# Design review: a nanobody against a Mesonia STAS domain-containing protein

Target, a STAS domain-containing protein from Mesonia (possibly one domain of it): MAFAISFENGKFWLRGNLTANNANLVRKHFELIFQTQNEAIIHLGALDKIDTASVFEIQKLLKYTNQRHLHLSITGTENPKLKGKLPLNGMFFNLDYLQSA

Starting nanobody (VHH): EVQLVESGGGLVQPGGSLRLSCTTSTSKFHFDNMGWYRQAPGKQRELVASISDSGSTNYADSMKGRFTISRDNARNTVFLEMNNLTTEDTAVYYCNAQLLLSSDILVEYWGQGTQVTVSS

The predicted pose of the binder on its target:
């Protein structure tokens, strides 16, 4: 059940299973990253599993960054291992899109 | 931005020496382990050497005696002294830094790599 975050090629690659057991710590680690930089890309293309609690933690992180004028991008949402587990077509970005800067 | 920046690569003749260095762009993270990996064309990335924050080292068997890893924790810098180089050492050398958020969560950072070419 090892989970890894690998920064490579300008992206943070999530690998393994993102679940209720680890998603809160992962979110808090990204909040620390945003203390040193204004932008980050999280890539889901190598992720094996994601659950509903983890989607909520990603949405909390997106809200955190949006409220602080920080830029978080989520990529790799087309990963077939995550089919049916994510908001439709990256819907957690749609909430941020509806908010005016 | 948290980045690992490698330097010290280049072209060297067989039998020569190079010293690679890698530093992080921030001091906000304490890395539990830092090290060097390499990837020759058509081969998989392989460990060269790693060093813990307490100074414990680990070398791939083929590197023992020729390469020395060291670390300056105050500067978040890791070094690789490479001696008696051969053409088999030609590869891109990647810096790696790791920290554990918990026993089950690894965070690692990779540099972009520095080319080492051993050619006469």
């Amino acid at each position: 059940m090892a989970f890894a975050i690998s920064f490579e090629n300008g992206k943070f690659w999530l690998r393994g299973n993102l679940t209720a057991n680890n998603a809160n710590l992962v979110r808090k680690h990204f909040e620390l990253i945003f203390q040193t930089q204004n932008e980050a890309i999280i890539h889901l293309g190598a992720l094996d599993k994601i659950d509903t609690a983890s989607v909520f933690e990603i949405q909390k992180l997106l809200k955190y960054t949006n409220q602080r004028h920080l830029h978080l991008s989520i990529t790799g949402t087309e990963n077939p291992k995550l089919k049916g587990k994510l908001p439709l077509n990256g819907m957690f970005f749609n909430l941020d899109y509806l908010q005016s800067a | 931005e948290v980045q690992l920046v490698e330097s010290g690569g280049g072209l060297v003749q067989p039998g020569g020496s190079l010293r690679l260095s890698c530093t992080t762009s921030t001091s906000k993270f304490h890395f539990d382990n830092m090290g060097w990996y390499r990837q020759a064309p058509g081969k998989q990335r392989e460990l060269v050497a790693s060093i813990s924050d307490s100074g414990s080292t680990n070398y791939a068997d083929s590197m023992k005696g020729r390469f020395t890893i060291s670390r300056d924790n105050a500067r978040n810098t890791v070094f690789l002294e490479m001696n008696n180089l051969t053409t088999e050492d030609t590869a891109v050398y990647y810096c790696n830094a790791q920290l554990l958020l918990s026993s089950d969560i690894l965070v690692e950072y990779w540099g972009q790599g520095t080319q080492v070419t051993v050619s006469s």

Residues are numbered sequentially along each chain, without an antibody numbering scheme. All structures and binding effects described here were computed, not measured.

The site combined a target strand, F3 to E8, with nearby F12 and a helix face spanning L25 to T36. The binder's D104, L106 and E108 in CDR3, followed by framework W110, paired with that strand through backbone hydrogen bonds. Its CDR1 lay against the helix, its E1 and V2 hydrogen-bonded to target T36 and Q37, and its R45 formed a salt bridge with target E8.

All mutations were in the binder. Each mutant was built on and compared with the current lead, initially the starting design.

## I105P

I105, in CDR3, rested against target N22 and L25. With I105P, the modelled complex seemed much more loosely bound, and no reliable binding pose emerged. Proline restricts the backbone and may have distorted the neighbouring strand pairing, although losing isoleucine's fit could have been enough.

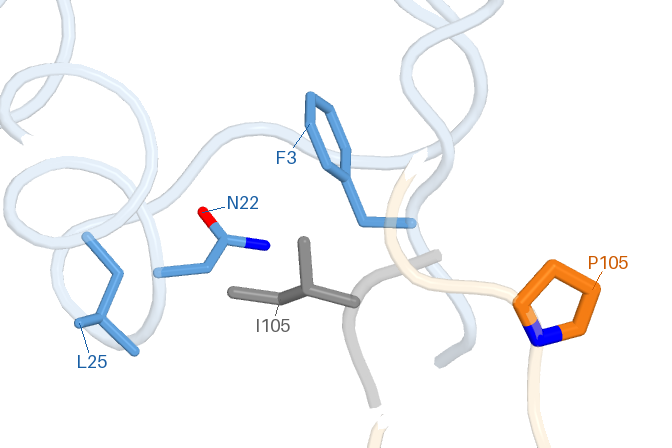
I105P overlaid on the earlier design's pose near target F3, N22 and L25, with the old side chain gray, the new one orange and target residues blue. In every panel, a dashed line is a polar contact in that particular model; some don't hold up in repeat predictions, and the text doesn't count them.

## I105G/E108P

This mutant changed I105 along with E108, which bonded to the backbone of target I5 and F7 and both touched and hydrogen-bonded to S6. It looked like a far worse binder than the current lead in the prediction, and could not be placed with confidence. Glycine has no side chain to pack, and proline lacks the amide hydrogen used in strand pairing, so either could have been responsible.

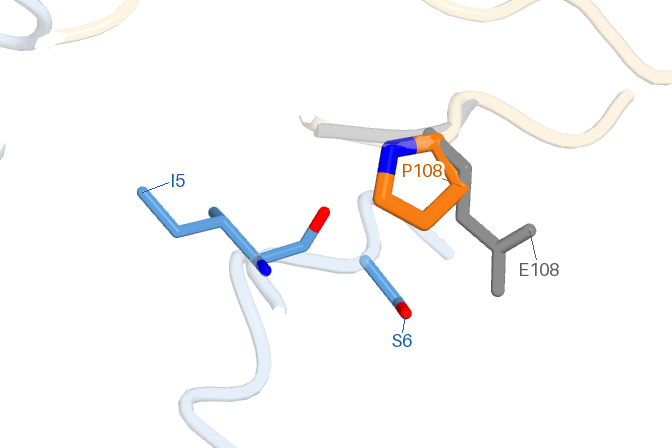
E108P overlaid on the earlier design's pose, with target I5 and S6.

## I105M/V107R

Here I105 changed with V107, which sat between target I5 on the strand and H29 on the helix. Recognition of the target was predicted to deteriorate sharply, leaving the pose uncertain. A long, charged arginine probably suited that largely nonpolar space poorly, but methionine's effect was not separated from it.

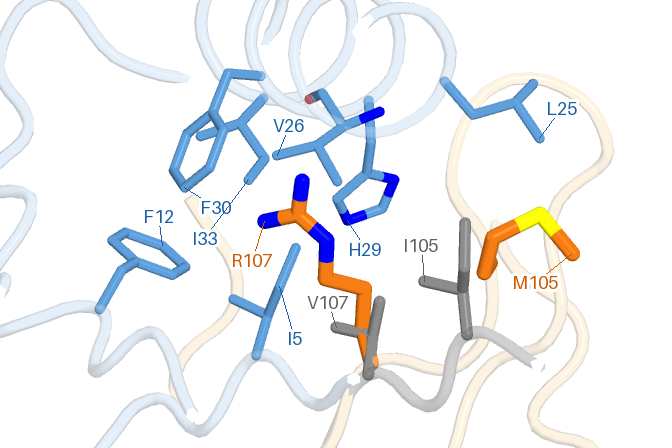
I105M/V107R overlaid on the earlier design's pose, among target I5, F12, L25, V26, H29, F30 and I33.

## K28I

K28, in CDR1, leaned on target T36. Under K28I, the predicted interaction was essentially unaffected, and the mutation was not kept. Isoleucine also met T36 and gained no further partner, suggesting that lysine's charge had mattered little.

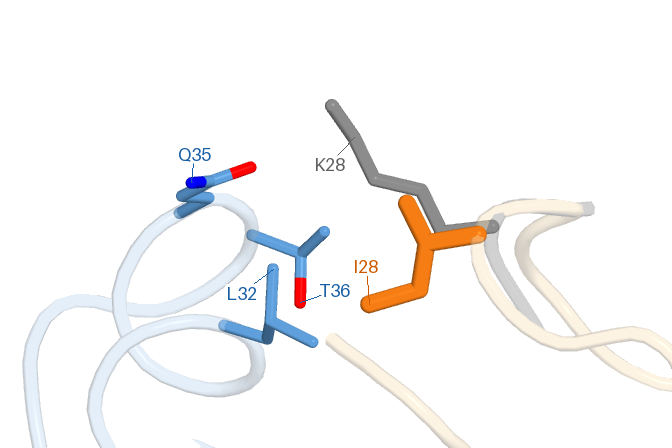
K28I beside target L32, Q35 and T36.

## F29V/E108L

The binder's F29 covered target H29, L32 and I33, while E108 lay along the target strand. With both replaced, the computed complex seemed far more loosely bound and had no dependable pose. Valine has less reach than phenylalanine, and leucine cannot form a side-chain hydrogen bond with target S6. Either loss may have contributed.

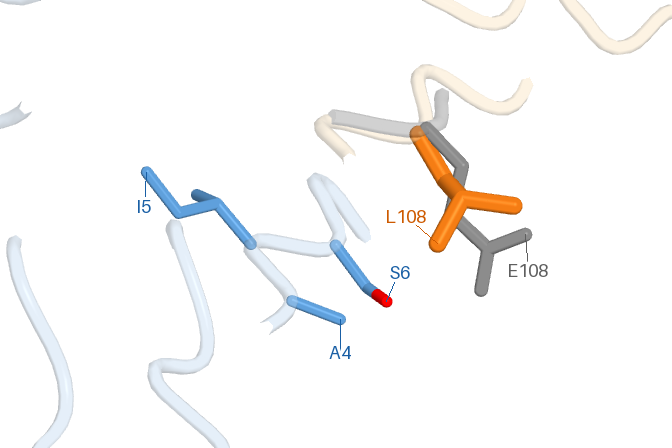
E108L with target A4, I5 and S6.

## F29V/D104I

This mutant combined F29V, at the helix, with a change to D104, whose backbone bonded to target F3. It looked like a worse binder than the current lead in the model and was set aside.

V29 made no lasting contact, and I104 touched target L25 in place of the F3 bond. Binder I105 gained target F3 and I5, and L106 gained A4, but E1 lost its bond to T36 and Y109 lost F12. The extra CDR3 packing apparently did not offset the losses.

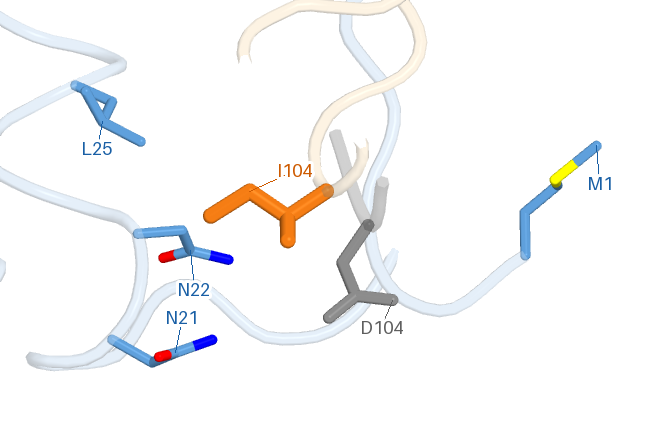
D104I near target M1, N21, N22 and L25.

## K28F/S56N

K28 touched target T36, whereas S56, in CDR2, had no persistent partner on the target. Recognition was predicted to improve with K28F/S56N, which became the current lead.

F28 spread across target L32, Q35 and T36, and binder E1 gained contact with Q37. N56 remained out of contact. A broad ring covering more helix than lysine or isoleucine was a plausible explanation, but neither mutation was tested alone.

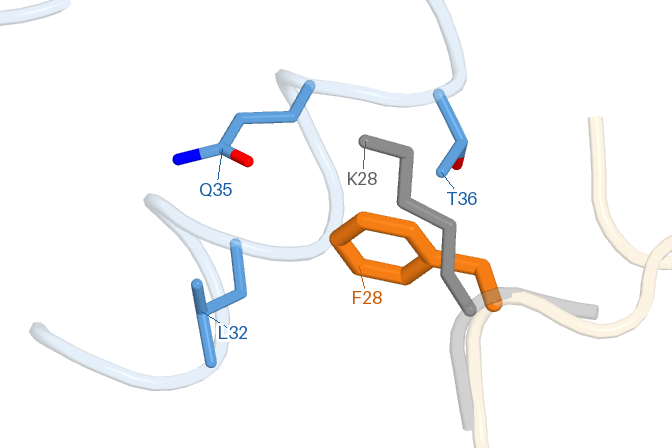
K28F beside target L32, Q35 and T36.

## L99G

L99, in CDR3, only grazed target H29. Under L99G, interaction with the target was predicted to be strongly disfavoured. G99 made no stable contact and the pose shifted: binder E1 lost target T36 and Q37, and F28 lost Q35. So faint an original contact hardly explained this, and leucine may instead have supported the loop's shape.

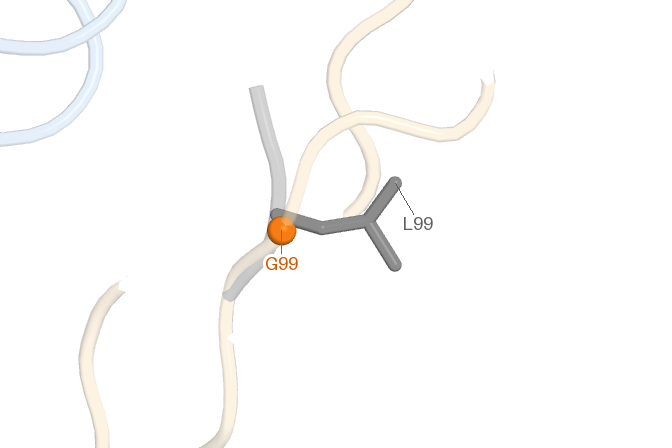
L99G with the old binder overlaid on the new pose and no target residue close enough to draw.

## F29Q/S102H

In the current lead, binder F29 lay against target H29 and I33, and S102, in CDR3, brushed L25. With F29Q/S102H, the modelled complex seemed much more loosely bound, with no trustworthy pose. Glutamine may have been a poor substitute for a nonpolar ring, or histidine may have crowded the loop.

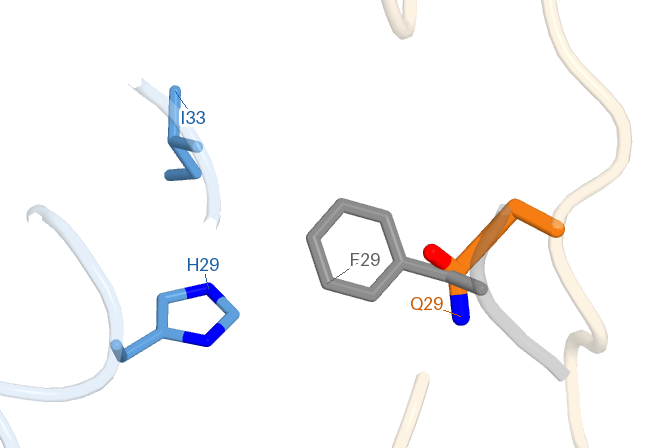
F29Q with target H29 and I33.

## L106F/Y109L

L106 bonded to the backbone of target F3 and I5 and touched A4, while Y109 nestled against target F7 and F12. L106F/Y109L was predicted to be a far worse binder than the current lead, and its placement was unresolved. Leucine probably could not replace tyrosine's aromatic packing, though added bulk at 106 could also have interfered.

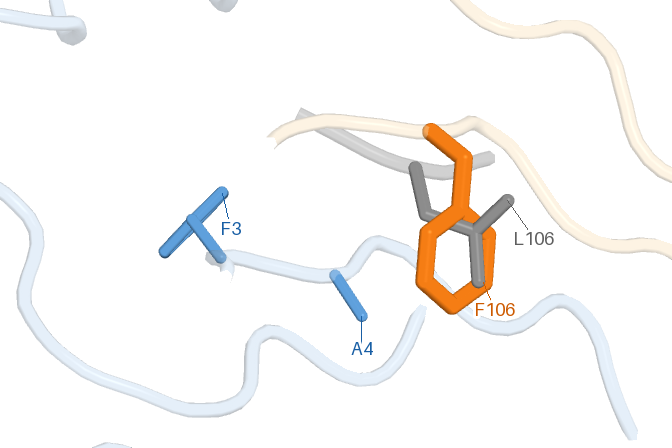
L106F overlaid on the earlier design's pose, with target F3 and A4.

## Y109T

This mutant changed only Y109, the partner of target F7 and F12. Predicted recognition deteriorated greatly, and the model found no convincing pose. Threonine generally suits strands and retains a hydroxyl, so the missing ring was the likelier cause.

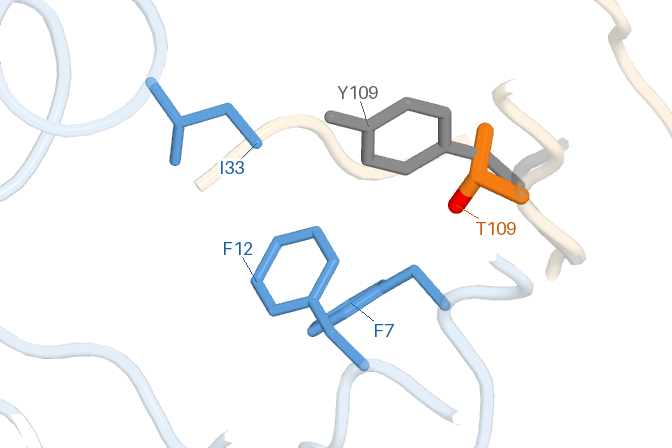
Y109T overlaid on the earlier design's pose, near target F7, F12 and I33.

## F28G

F28 covered target L32, Q35 and T36. Under F28G, the computed interaction was heavily disfavoured, and G28 kept no regular contact. Because N56 was still present, this supported a role for the phenylalanine itself, although glycine may also have loosened CDR1.

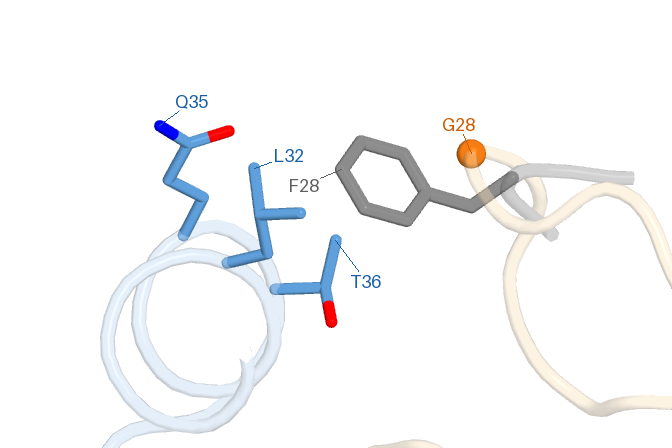
F28G beside target L32, Q35 and T36.

## Y109K

Lysine took the place of the tyrosine lying against target F7 and F12. With Y109K, the predicted complex seemed far more loosely bound and lacked a credible pose. Lysine has length, but presumably its flexible, charged side chain could not stand in for a flat ring.

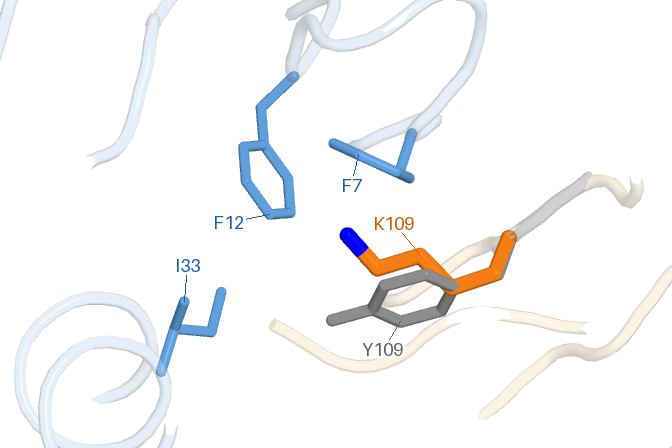
Y109K overlaid on the earlier design's pose, near target F7, F12 and I33.

## F29E/Y109D

Acidic residues replaced binder F29, at target H29 and I33, and Y109, at target F7 and F12. The mutant looked like a much worse binder than the current lead in the prediction.

E29 held no contact and D109 only skimmed target F7. Binder E1 also lost target T36 and Q37, and F28 lost Q35. Carboxylates are costly to bury against nonpolar surfaces, which could have hurt at either position.

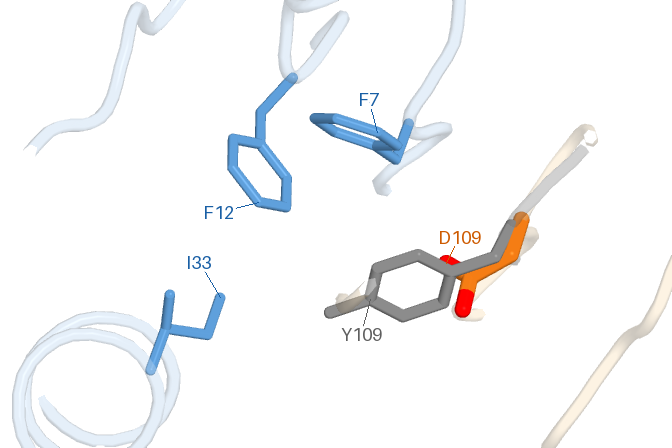
Y109D near target F7, F12 and I33.

## M34K

M34, in CDR1, had no consistent contact with the target. Recognition was predicted to improve with M34K, and the mutation was carried into the current lead. K34 made no consistent contact either, so the contacts did not explain the gain.

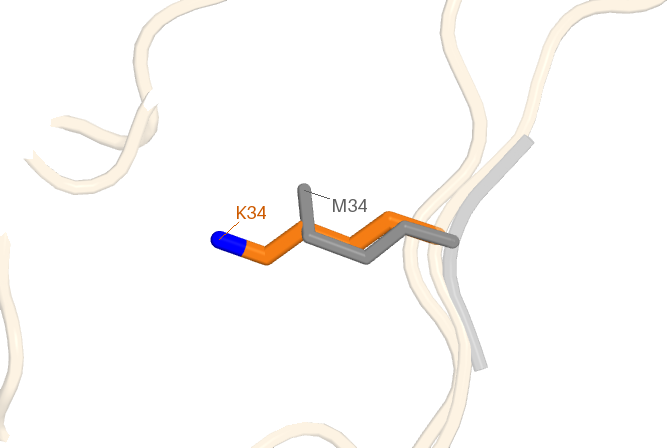
M34K, with no target residue near enough to draw.

## I105Y

I105 still rested against target N22 and L25. Under I105Y, interaction was predicted to be strongly disfavoured, and no pose could be assigned with confidence. Tyrosine may have been too bulky. Taken with proline, and less directly with glycine and methionine, this suggested a need for isoleucine's compact, strand-favouring shape.

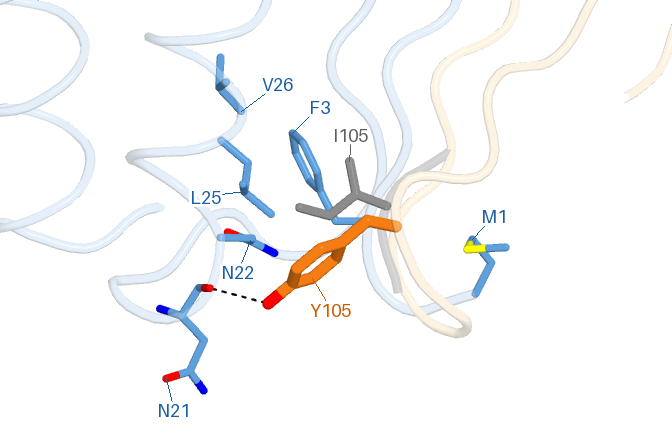
I105Y overlaid on the earlier design's pose, among target M1, F3, N21, N22, L25 and V26.

## The final design

The best design overall was K28F/M34K/S56N: EVQLVESGGGLVQPGGSLRLSCTTSTSFFHFDNKGWYRQAPGKQRELVASISDSGNTNYADSMKGRFTISRDNARNTVFLEMNNLTTEDTAVYYCNAQLLLSSDILVEYWGQGTQVTVSS

It was predicted to bind far better than the starting design, with a confidently modelled interface. CDR3 was unchanged in sequence, and of the mutated residues only F28 contacted the target.

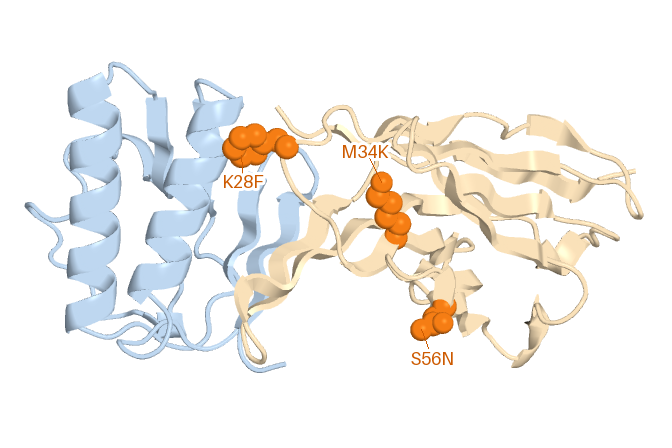
The final complex, with the target pale blue, the binder pale orange and side chains that differ from the start as orange spheres.

## What this target wants from a binder

The predictions favoured a binder that paired with the target strand while covering the adjacent helix. Binder D104, L106, E108 and W110 carried the backbone bonds to target F3, I5 and F7. E108 added a hydrogen bond to target S6 and R45 a salt bridge to E8, while E1 met T36 and Q37.

For packing, they favoured a compact, branched I105 against target N22 and L25, an aromatic Y109 against F7 and F12, and a broad F28 across L32, Q35 and T36. Keeping a nonpolar ring at binder 29, for target H29, L32 and I33, and a small nonpolar V107, for target I5 and H29, also looked prudent, though these were changed only in combination. Binder L101 touched target L25 and H29 but was never varied.

The predictions argued against proline in the pairing segment, tyrosine at 105, small or charged residues at 109, and glycine at 28 or 99. They also favoured keeping L99 and K34, whose value was not apparent from their contacts with the target.